Reading an antibody interface on a cystatin domain

The target is a cystatin domain-containing protein from Emiliania huxleyi, and the binder is an antibody Fv, numbered sequentially along each chain. All structures and changes in binding here come from computation, not from measurement.

Target: MPGGLRSLDPADARLAEVVAEVYQTQALERATQASGRNGMLTSRPTVVEAASQVVAGTNYFVKLRLASGEYAHARIYDHFGSVTLTAVQVAKSEADPLKYF

Starting design: VH: DVQLQESGPSLVKPSQTLSLTCSVTGDSITSDAWSWIRKFPGNRLEYMGYVYNEENIYYNPSLKSRISITRDTSKNQYYLDLNSVTTEDTATYYCANGGLKYWGQGTLVTVSA VL: DIVLTQSPATLSVTPGNSVSLSCRASQSFYSPVHWYQQKSHESPRLLIKATPLLMSGIPSRFSGSGSGTDFTLSINSVETEDFGMYFCQQHHEPLYTFGGGTKLEIK

This is the structural model for those sequences.
């Protein structure tokens, strides 16, 4: 069974690496475009809030401020260095609570 | 630099247990997860599973009844045991880290009567 | 299981020409597949962890692209050292799976 969701420091070093990877590979851009949000990622997003879940690896749940100024929530799976963006929720506000999804 | 080396028998009889060792140098095995992958004749690769620690082990569902992956942190080694082998288990076996970045050289194991 | 279908099975090319290798997934991903090269009597070598991220020491003539279910490894100006097998690998979920491979050989 997956572990519980725990709050994580937005400045966490590993989290910074996994977010950079999903940005650099354009996975985030593709996910936001798939939801009709184009031009959101002209520069790296900023991690505003984060949580993690221990599974067979780590699921990161992150609140991102995108280059556009809009917010998105992302789920990023990190299996011991193999990183994949698994889900994105677009059109979020800063105040929208970060939850499991 | 992390280096991995497989060792074990090159010939195993059907119904026996295939047992391999991976020796890891250049890092502690406690710092990563450690995988076994095999390549069949005809170039098909199959992920077999990993060990991270005794509470976090993954097995390919197709092998689950026959496979065991364990580690010995004092020797900086981890192991593959595959029970009840058949000729269909003939393959080159590789050890690798969890991210599949560092690989051993591979060892051919032939299952033959 | 997530199935990766690579095509063609064999690709014959004259050195200096450019090629593209295809990997099609049975389900859609946002993150691209990983690509491995394997030469005779060697272990697989990770080329691209995620496009455009090349592994250290991999020439810039290699690139990966694709979205959804269709992914491509491109090699601009193939060199003789590039001949061998190429595999794609999905890392979307824990039973990692590999494509059946494409053999790149001299024409």
């Amino acid at each position: 069974m997956p572990g519980g969701l725990r709050s994580l420091d937005p400045a966490d070093a590993r989290l910074a690496e996994v977010v950079a990877e999903v940005y650099q590979t354009q996975a985030l851009e593709r996910a936001t475009q798939a939801s009709g949000r184009n031009g959101m990622l002209t520069s790296r997003p900023t991690v505003v809030e984060a949580a993690s879940q221990v599974v067979a690896g780590t699921n990161y749940f992150v609140k991102l401020r995108l280059a556009s100024g809009e917010y998105a929530h992302a789920r990023i799976y990190d299996h011991f260095g193999s990183v994949t963006l698994t889900a994105v929720q677009v059109a979020k506000s800063e105040a929208d609570p970060l939850k499991y999804f | 630099d992390v280096q991995l080396q497989e060792s074990g028998p090159s010939l195993v009889k059907p119904s026996q247990t295939l047992s391999l060792t991976c020796s890891v140098t250049g890092d502690s095995i406690t710092s990563d997860a450690w995988s076994w992958i095999r390549k069949f004749p005809g170039n098909r690769l199959e992920y077999m599973g990993y060990v991270y620690n005794e509470e976090n082990i993954y097995y390919n569902p197709s092998l689950k009844s026959r496979i065991s992956i364990t580690r010995d942190t004092s020797k900086n080694q981890y192991y593959l045991d595959l029970n009840s082998v058949t000729t269909e288990d003939t393959a080159t076996y590789y050890c690798a880290n969890g991210g599949l970045k560092y690989w051993g050289q591979g060892t051919l194991v032939t299952v033959s009567a | 299981d997530i199935v990766l279908t690579q095509s063609p099975a064999t690709l014959s090319v004259t050195p200096g020409n450019s090629v593209s290798l295809s990997c099609r997934a049975s389900q859609s991903f946002y993150s691209p597949v990983h690509w491995y090269q394997q030469k005779s009597h060697e272990s697989p070598r990770l080329l691209i962890k995620a496009t455009p991220l090349l592994m250290s020491g991999i020439p810039s003539r290699f690139s990966g692209s694709g979205s959804g279910t269709d992914f491509t490894l491109s090699i601009n100006s193939v060199e003789t050292e590039d001949f061998g097998m190429y595999f794609c690998q999905q890392h979307h979920e824990p039973l990692y799976t590999f494509g059946g491979g494409t053999k790149l050989e001299i024409k």

At the start, heavy-chain A33, Y50 and Y52 gather around F80 in a target loop. Along the adjoining target strands, light-chain Y96 hydrogen-bonds to H79, and light-chain H91 and S31 to the backbones of V83 and L85. The light chain also covers a target helix: Y30 lies against A27 and A31, P32 against T25, and K49 forms a salt bridge with E21. Each step is compared with the parent sequence, the best design so far.

Step 1. Heavy-chain Y50F with light-chain P32G is predicted to impair binding. In the parent, Y50 rests against target H79 and F80, and P32 against T25. The variant cannot be placed reliably, so its contacts are unknown. Losing either the tyrosine hydroxyl or the proline's rigidity could be responsible.

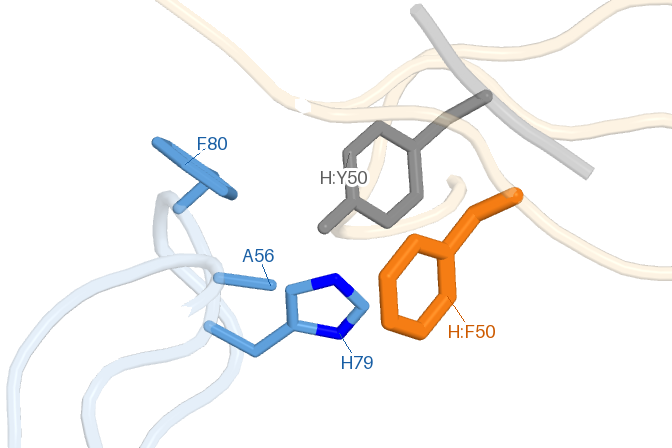
Heavy-chain Y50F near target A56, H79 and F80, with the old side chain gray, the new one orange and target residues blue. Each close-up shows one of several predicted models, with close polar atoms joined by dashes; a bond that most other predictions lack is treated as absent in the text.

Step 2. Light-chain T51Q scores below the parent sequence. This CDR-L2 threonine only grazes target Q24 and T25, and with glutamine the binding position becomes uncertain. So faint a contact does little to explain the result.

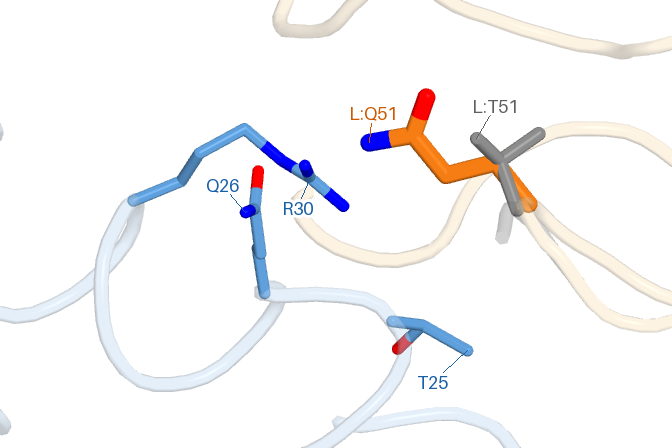
Light-chain T51Q near target T25, Q26 and R30.

Step 3. Heavy-chain N56F and G99A together are predicted to improve binding, and both are carried forward. In CDR-H2, N56 merely brushes the target, whereas phenylalanine settles against V55 and A56, a nonpolar patch suited to a ring. In CDR-H3, G99 skims target F80 and S82, while alanine sits against G81. Light-chain S31 also gains a hydrogen bond to target T84. Closer packing is a plausible cause, though neither mutation can be credited alone.

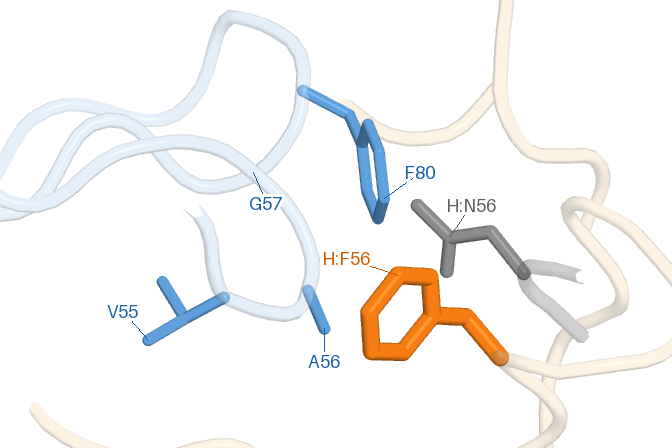
Heavy-chain N56F beside target V55, A56, G57 and F80.

Step 4. Light-chain P94H with Y96F, both in CDR-L3, is superior by the score and becomes the parent sequence. Histidine reaches target Y77, where proline had no lasting contact. Phenylalanine gives up the hydrogen bond to target H79 but lies against both H79 and S82. Heavy-chain D32 gains contact with target F80, and heavy-chain Y50 and Y52 with A56. The light chain loses some helix contacts and the new bond to T84, apparently an affordable price.

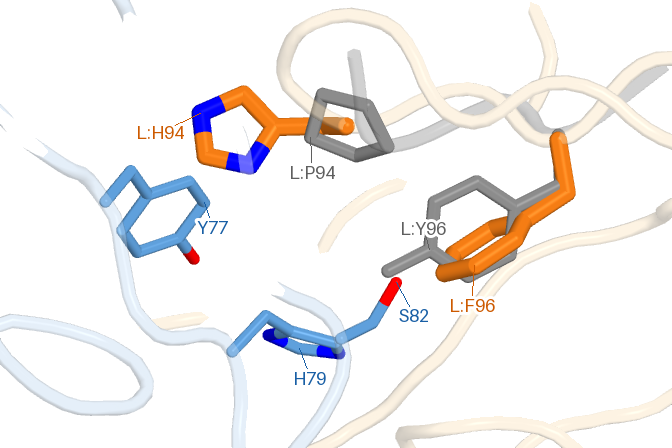
Light-chain Y96F and P94H beside target Y77, H79 and S82.

Step 5. Light-chain H91R is inferior by the score. Histidine nestles against target H79, S82 and T84 and hydrogen-bonds to S82. Arginine adds hydrogen bonds to T84 and the S82 backbone, but the heavy-chain contacts gained in step 4 disappear, although heavy-chain Y50 regains target F80. The longer side chain may shift the Fv, so extra hydrogen bonds need not mean a better interface.

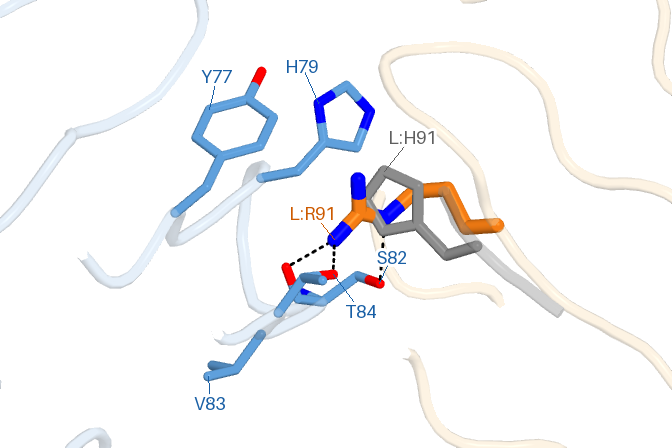
Light-chain H91R among target Y77, H79, S82, V83 and T84.

Step 6. Heavy-chain S31K with light-chain F96L scores far below the parent. The serine hardly meets target F80, while the phenylalanine covers H79 and S82. No dependable complex emerges. Leucine may fill the ring's space poorly, but the added lysine could also be at fault.

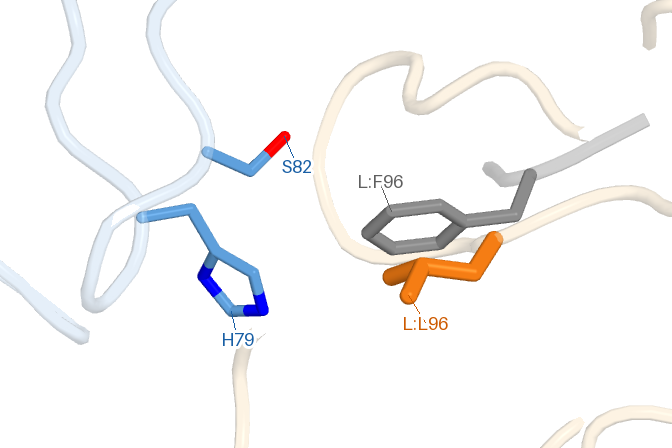
Light-chain F96L beside target H79 and S82.

Step 7. Light-chain F29G is predicted to impair binding severely. F29 has no persistent contact with the target, yet without it the Fv finds no convincing placement. The ring probably supports CDR-L1 from within, positioning light-chain Y30 and S31, whereas glycine would leave a cavity and a looser backbone.

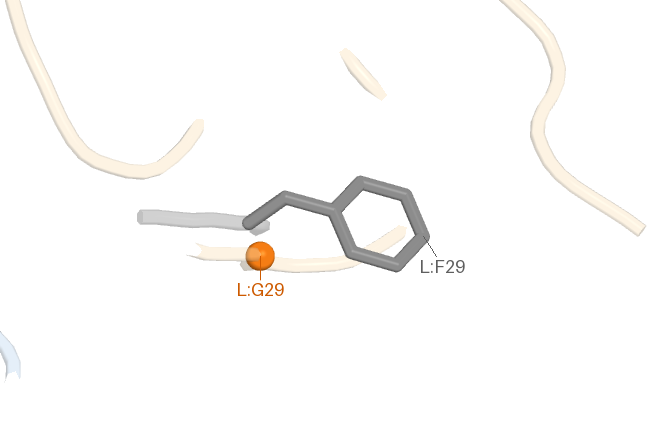
Light-chain F29G, with no target residue close enough to be drawn.

Step 8. Heavy-chain D32Y is far inferior by the score. The CDR-H1 aspartate lies against target F80, and with tyrosine the arrangement of the complex is unresolved. A ring might seem a natural partner for F80, but this site may lack the room or depend on the negative charge.

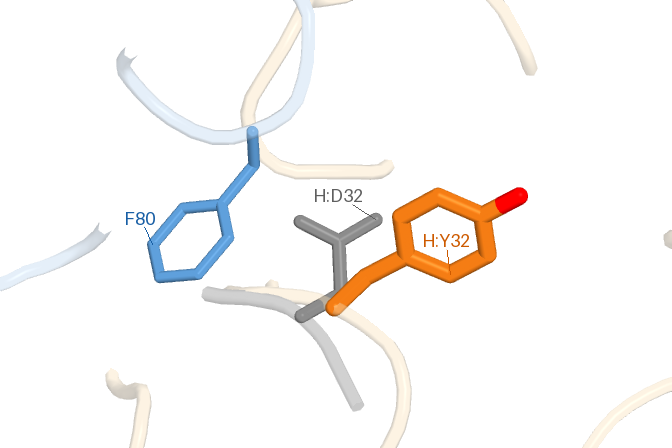
Heavy-chain D32Y beside target F80.

Step 9. Together, heavy-chain Y52W and light-chain P32Y score far below the parent. Tryptophan keeps target A56 and F80 but loses V55. The new tyrosine trades proline's contact with target T25 for packing and a hydrogen bond with R30. Despite some gains along the helix, heavy-chain D32 leaves target F80 and light-chain H94 leaves Y77. The added bulk may unseat the Fv.

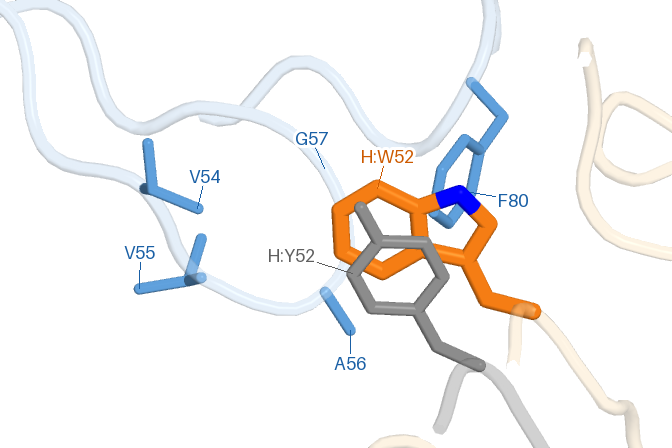
Heavy-chain Y52W near target V54, V55, A56, G57 and F80.

Step 10. Light-chain V33T scores above the parent sequence and is kept. Neither side chain holds a contact with the target, but nearby light-chain Y30 regains a backbone hydrogen bond to target R30 that the starting design had. Threonine is a polar near-match for valine in shape and may help indirectly, by adjusting CDR-L1.

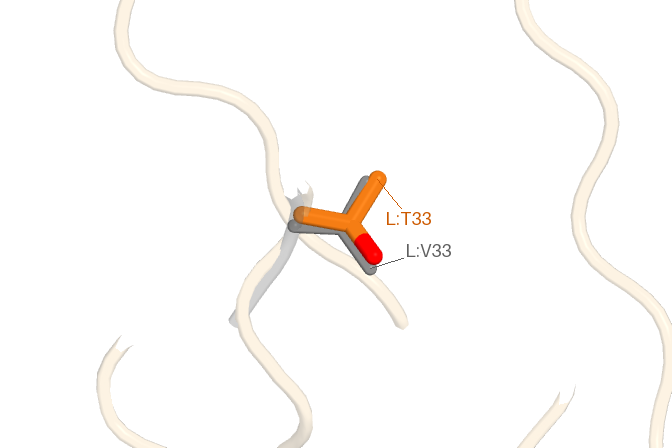
Light-chain V33T, with no target residue within drawing range.

Step 11. Heavy-chain T30K with light-chain F29G is predicted to impair binding greatly. The heavy-chain position stays clear of the target, and the light-chain one only skims R30. Light-chain S28 gains a hydrogen bond to target R30, but light-chain Y30 and S31 lose theirs to R30 and L85, and P32 leaves target T25. This fits the supporting role inferred for F29 in step 7, though the lysine may contribute.

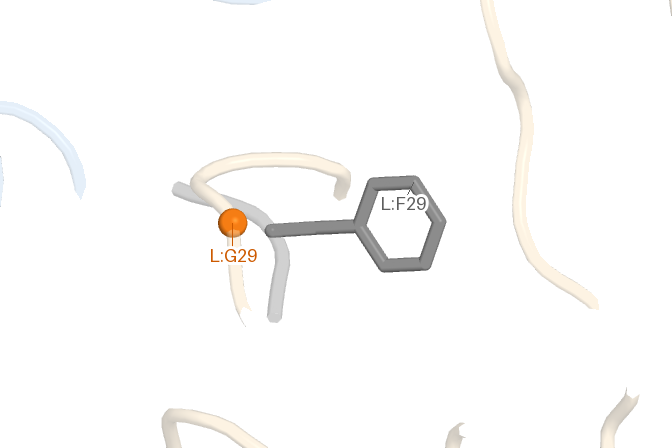
Light-chain F29G, with no target residue near enough to show.

Step 12. Heavy-chain S31D with light-chain S31K is far inferior by the score. The aspartate, like the serine before it, just brushes target F80. The lysine retains the hydrogen bond to the target L85 backbone but loses serine's fit against T84, and light-chain Y30 loses its bond to R30. A long side chain may sit badly so close to the strand, but the mutations are not separated.

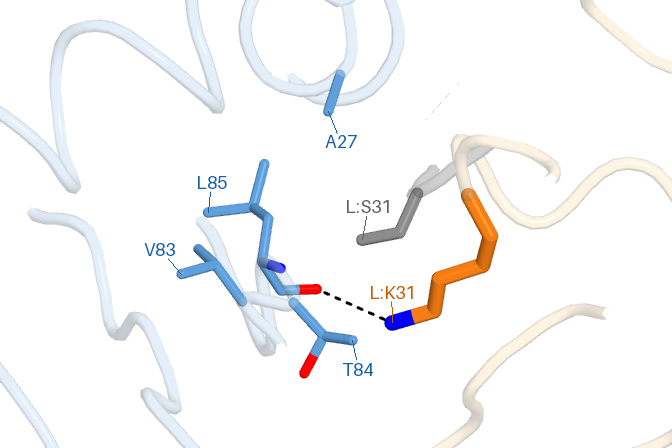
Light-chain S31K near target A27, V83, T84 and L85.

Step 13. Combining light-chain H91E and F96Y scores far below the parent. Both original rings lie against target H79 and S82, and the variant yields no trustworthy complex. Tyrosine was accommodated in the starting design, so suspicion falls on burying a charged glutamate, though this remains an inference.

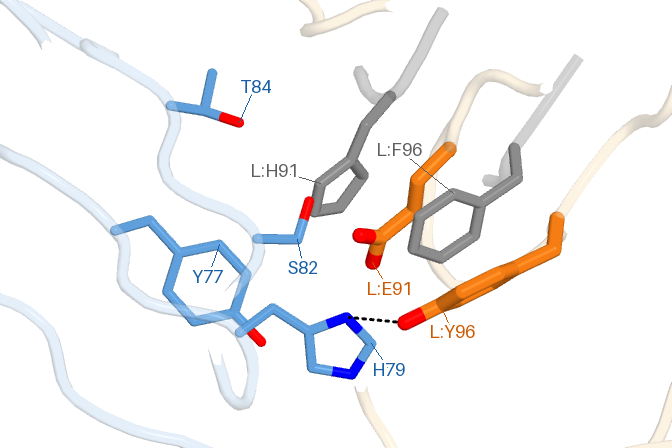
Light-chain H91E and F96Y near target Y77, H79, S82 and T84.

Step 14. Heavy-chain Y52L with light-chain K49H is predicted to impair binding sharply. The parent's tyrosine spans target A56 and F80, and its framework lysine pairs with E21. The variant's placement is uncertain. Leucine offers less flat surface, and histidine, shorter and mostly neutral, is unlikely to keep the salt bridge.

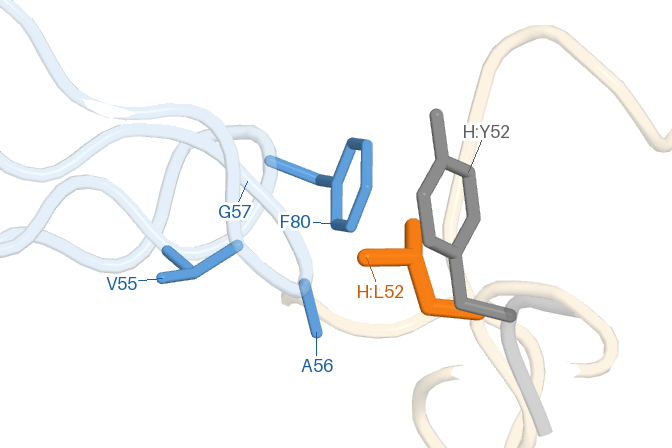
Heavy-chain Y52L near target V55, A56, G57 and F80, with the variant laid onto the earlier design's pose.

Step 15. Light-chain Y30D with T51H is far inferior by the score. Tyrosine covers target A27, R30, A31 and L85, whereas aspartate makes only a salt bridge with R30. Position 51 stays marginal, grazing target R30 instead of T25, and heavy-chain contacts with A56 thin out. A charge pair seems a poor substitute for broad packing, although the histidine may share the blame.

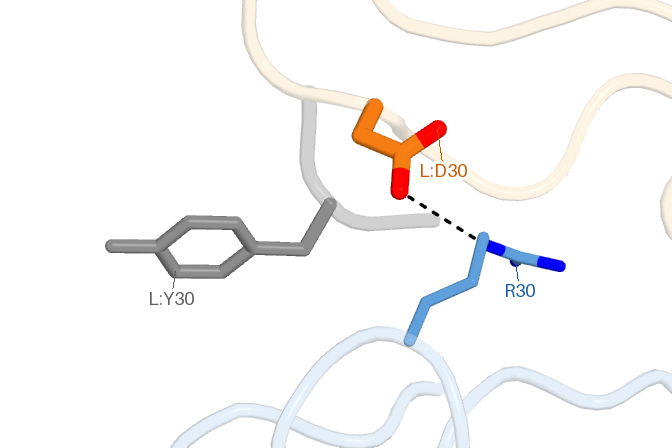
Light-chain Y30D beside target R30, with the old binder laid onto the new pose.

Step 16. Heavy-chain D32K with light-chain H91Q scores far below the parent. One mutation reverses the charge beside target F80, and the other removes the ring against H79, S82 and T84. With no reliable structure, either could account for the loss.

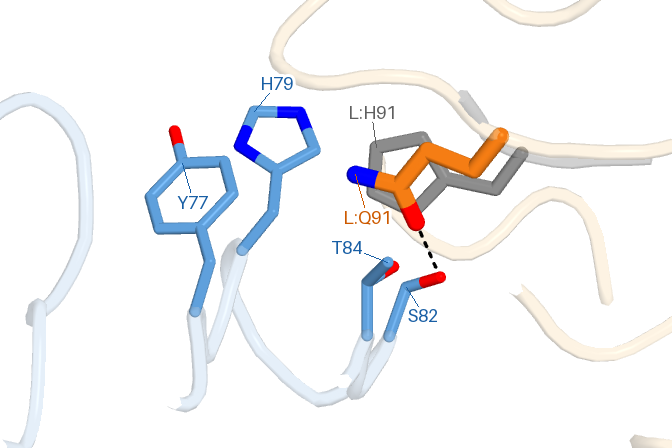
Light-chain H91Q near target Y77, H79, S82 and T84.

The best design is the one from step 10, carrying heavy-chain N56F and G99A and light-chain V33T, P94H and Y96F. It scores far above the start, and its interface is modelled with confidence.

Final design: VH: DVQLQESGPSLVKPSQTLSLTCSVTGDSITSDAWSWIRKFPGNRLEYMGYVYNEEFIYYNPSLKSRISITRDTSKNQYYLDLNSVTTEDTATYYCANGALKYWGQGTLVTVSA VL: DIVLTQSPATLSVTPGNSVSLSCRASQSFYSPTHWYQQKSHESPRLLIKATPLLMSGIPSRFSGSGSGTDFTLSINSVETEDFGMYFCQQHHEHLFTFGGGTKLEIK

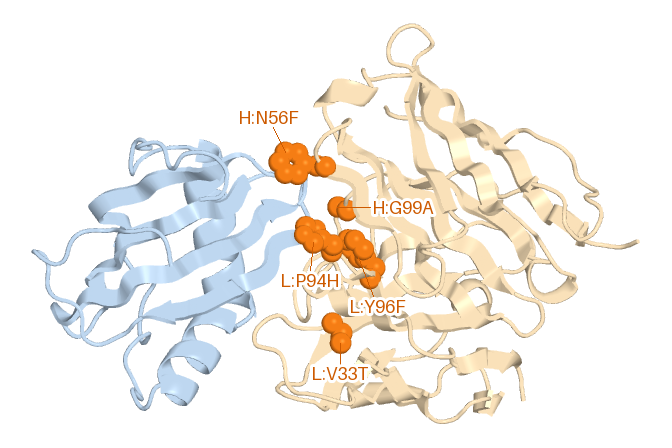
The whole final complex, with the target pale blue, the binder pale orange and side chains that differ from the start as orange spheres.

Against the target's V55, A56 and F80 loops, the predictions favor heavy-chain aromatics at Y50, Y52 and F56, with compact D32 and A33 beside F80 and A99 beside G81. On the target strands, they favor light-chain rings at H91, H94 and F96, covering Y77, H79, S82 and T84, and a small polar S31 next to the L85 backbone. On the target helix, they favor light-chain Y30 over the nonpolar patch, P32 at T25 and a positive K49 opposite E21. Behind these contacts, they favor light-chain F29 and T33, which probably shape CDR-L1.

Several of these preferences rest on paired mutations and are tentative. The clearest things to avoid are tyrosine at heavy-chain 32 and, in the light chain, glycine at 29, glutamine at 51 and arginine at 91. More broadly, the predictions discourage gaining a hydrogen bond or salt bridge at the expense of packing across the interface.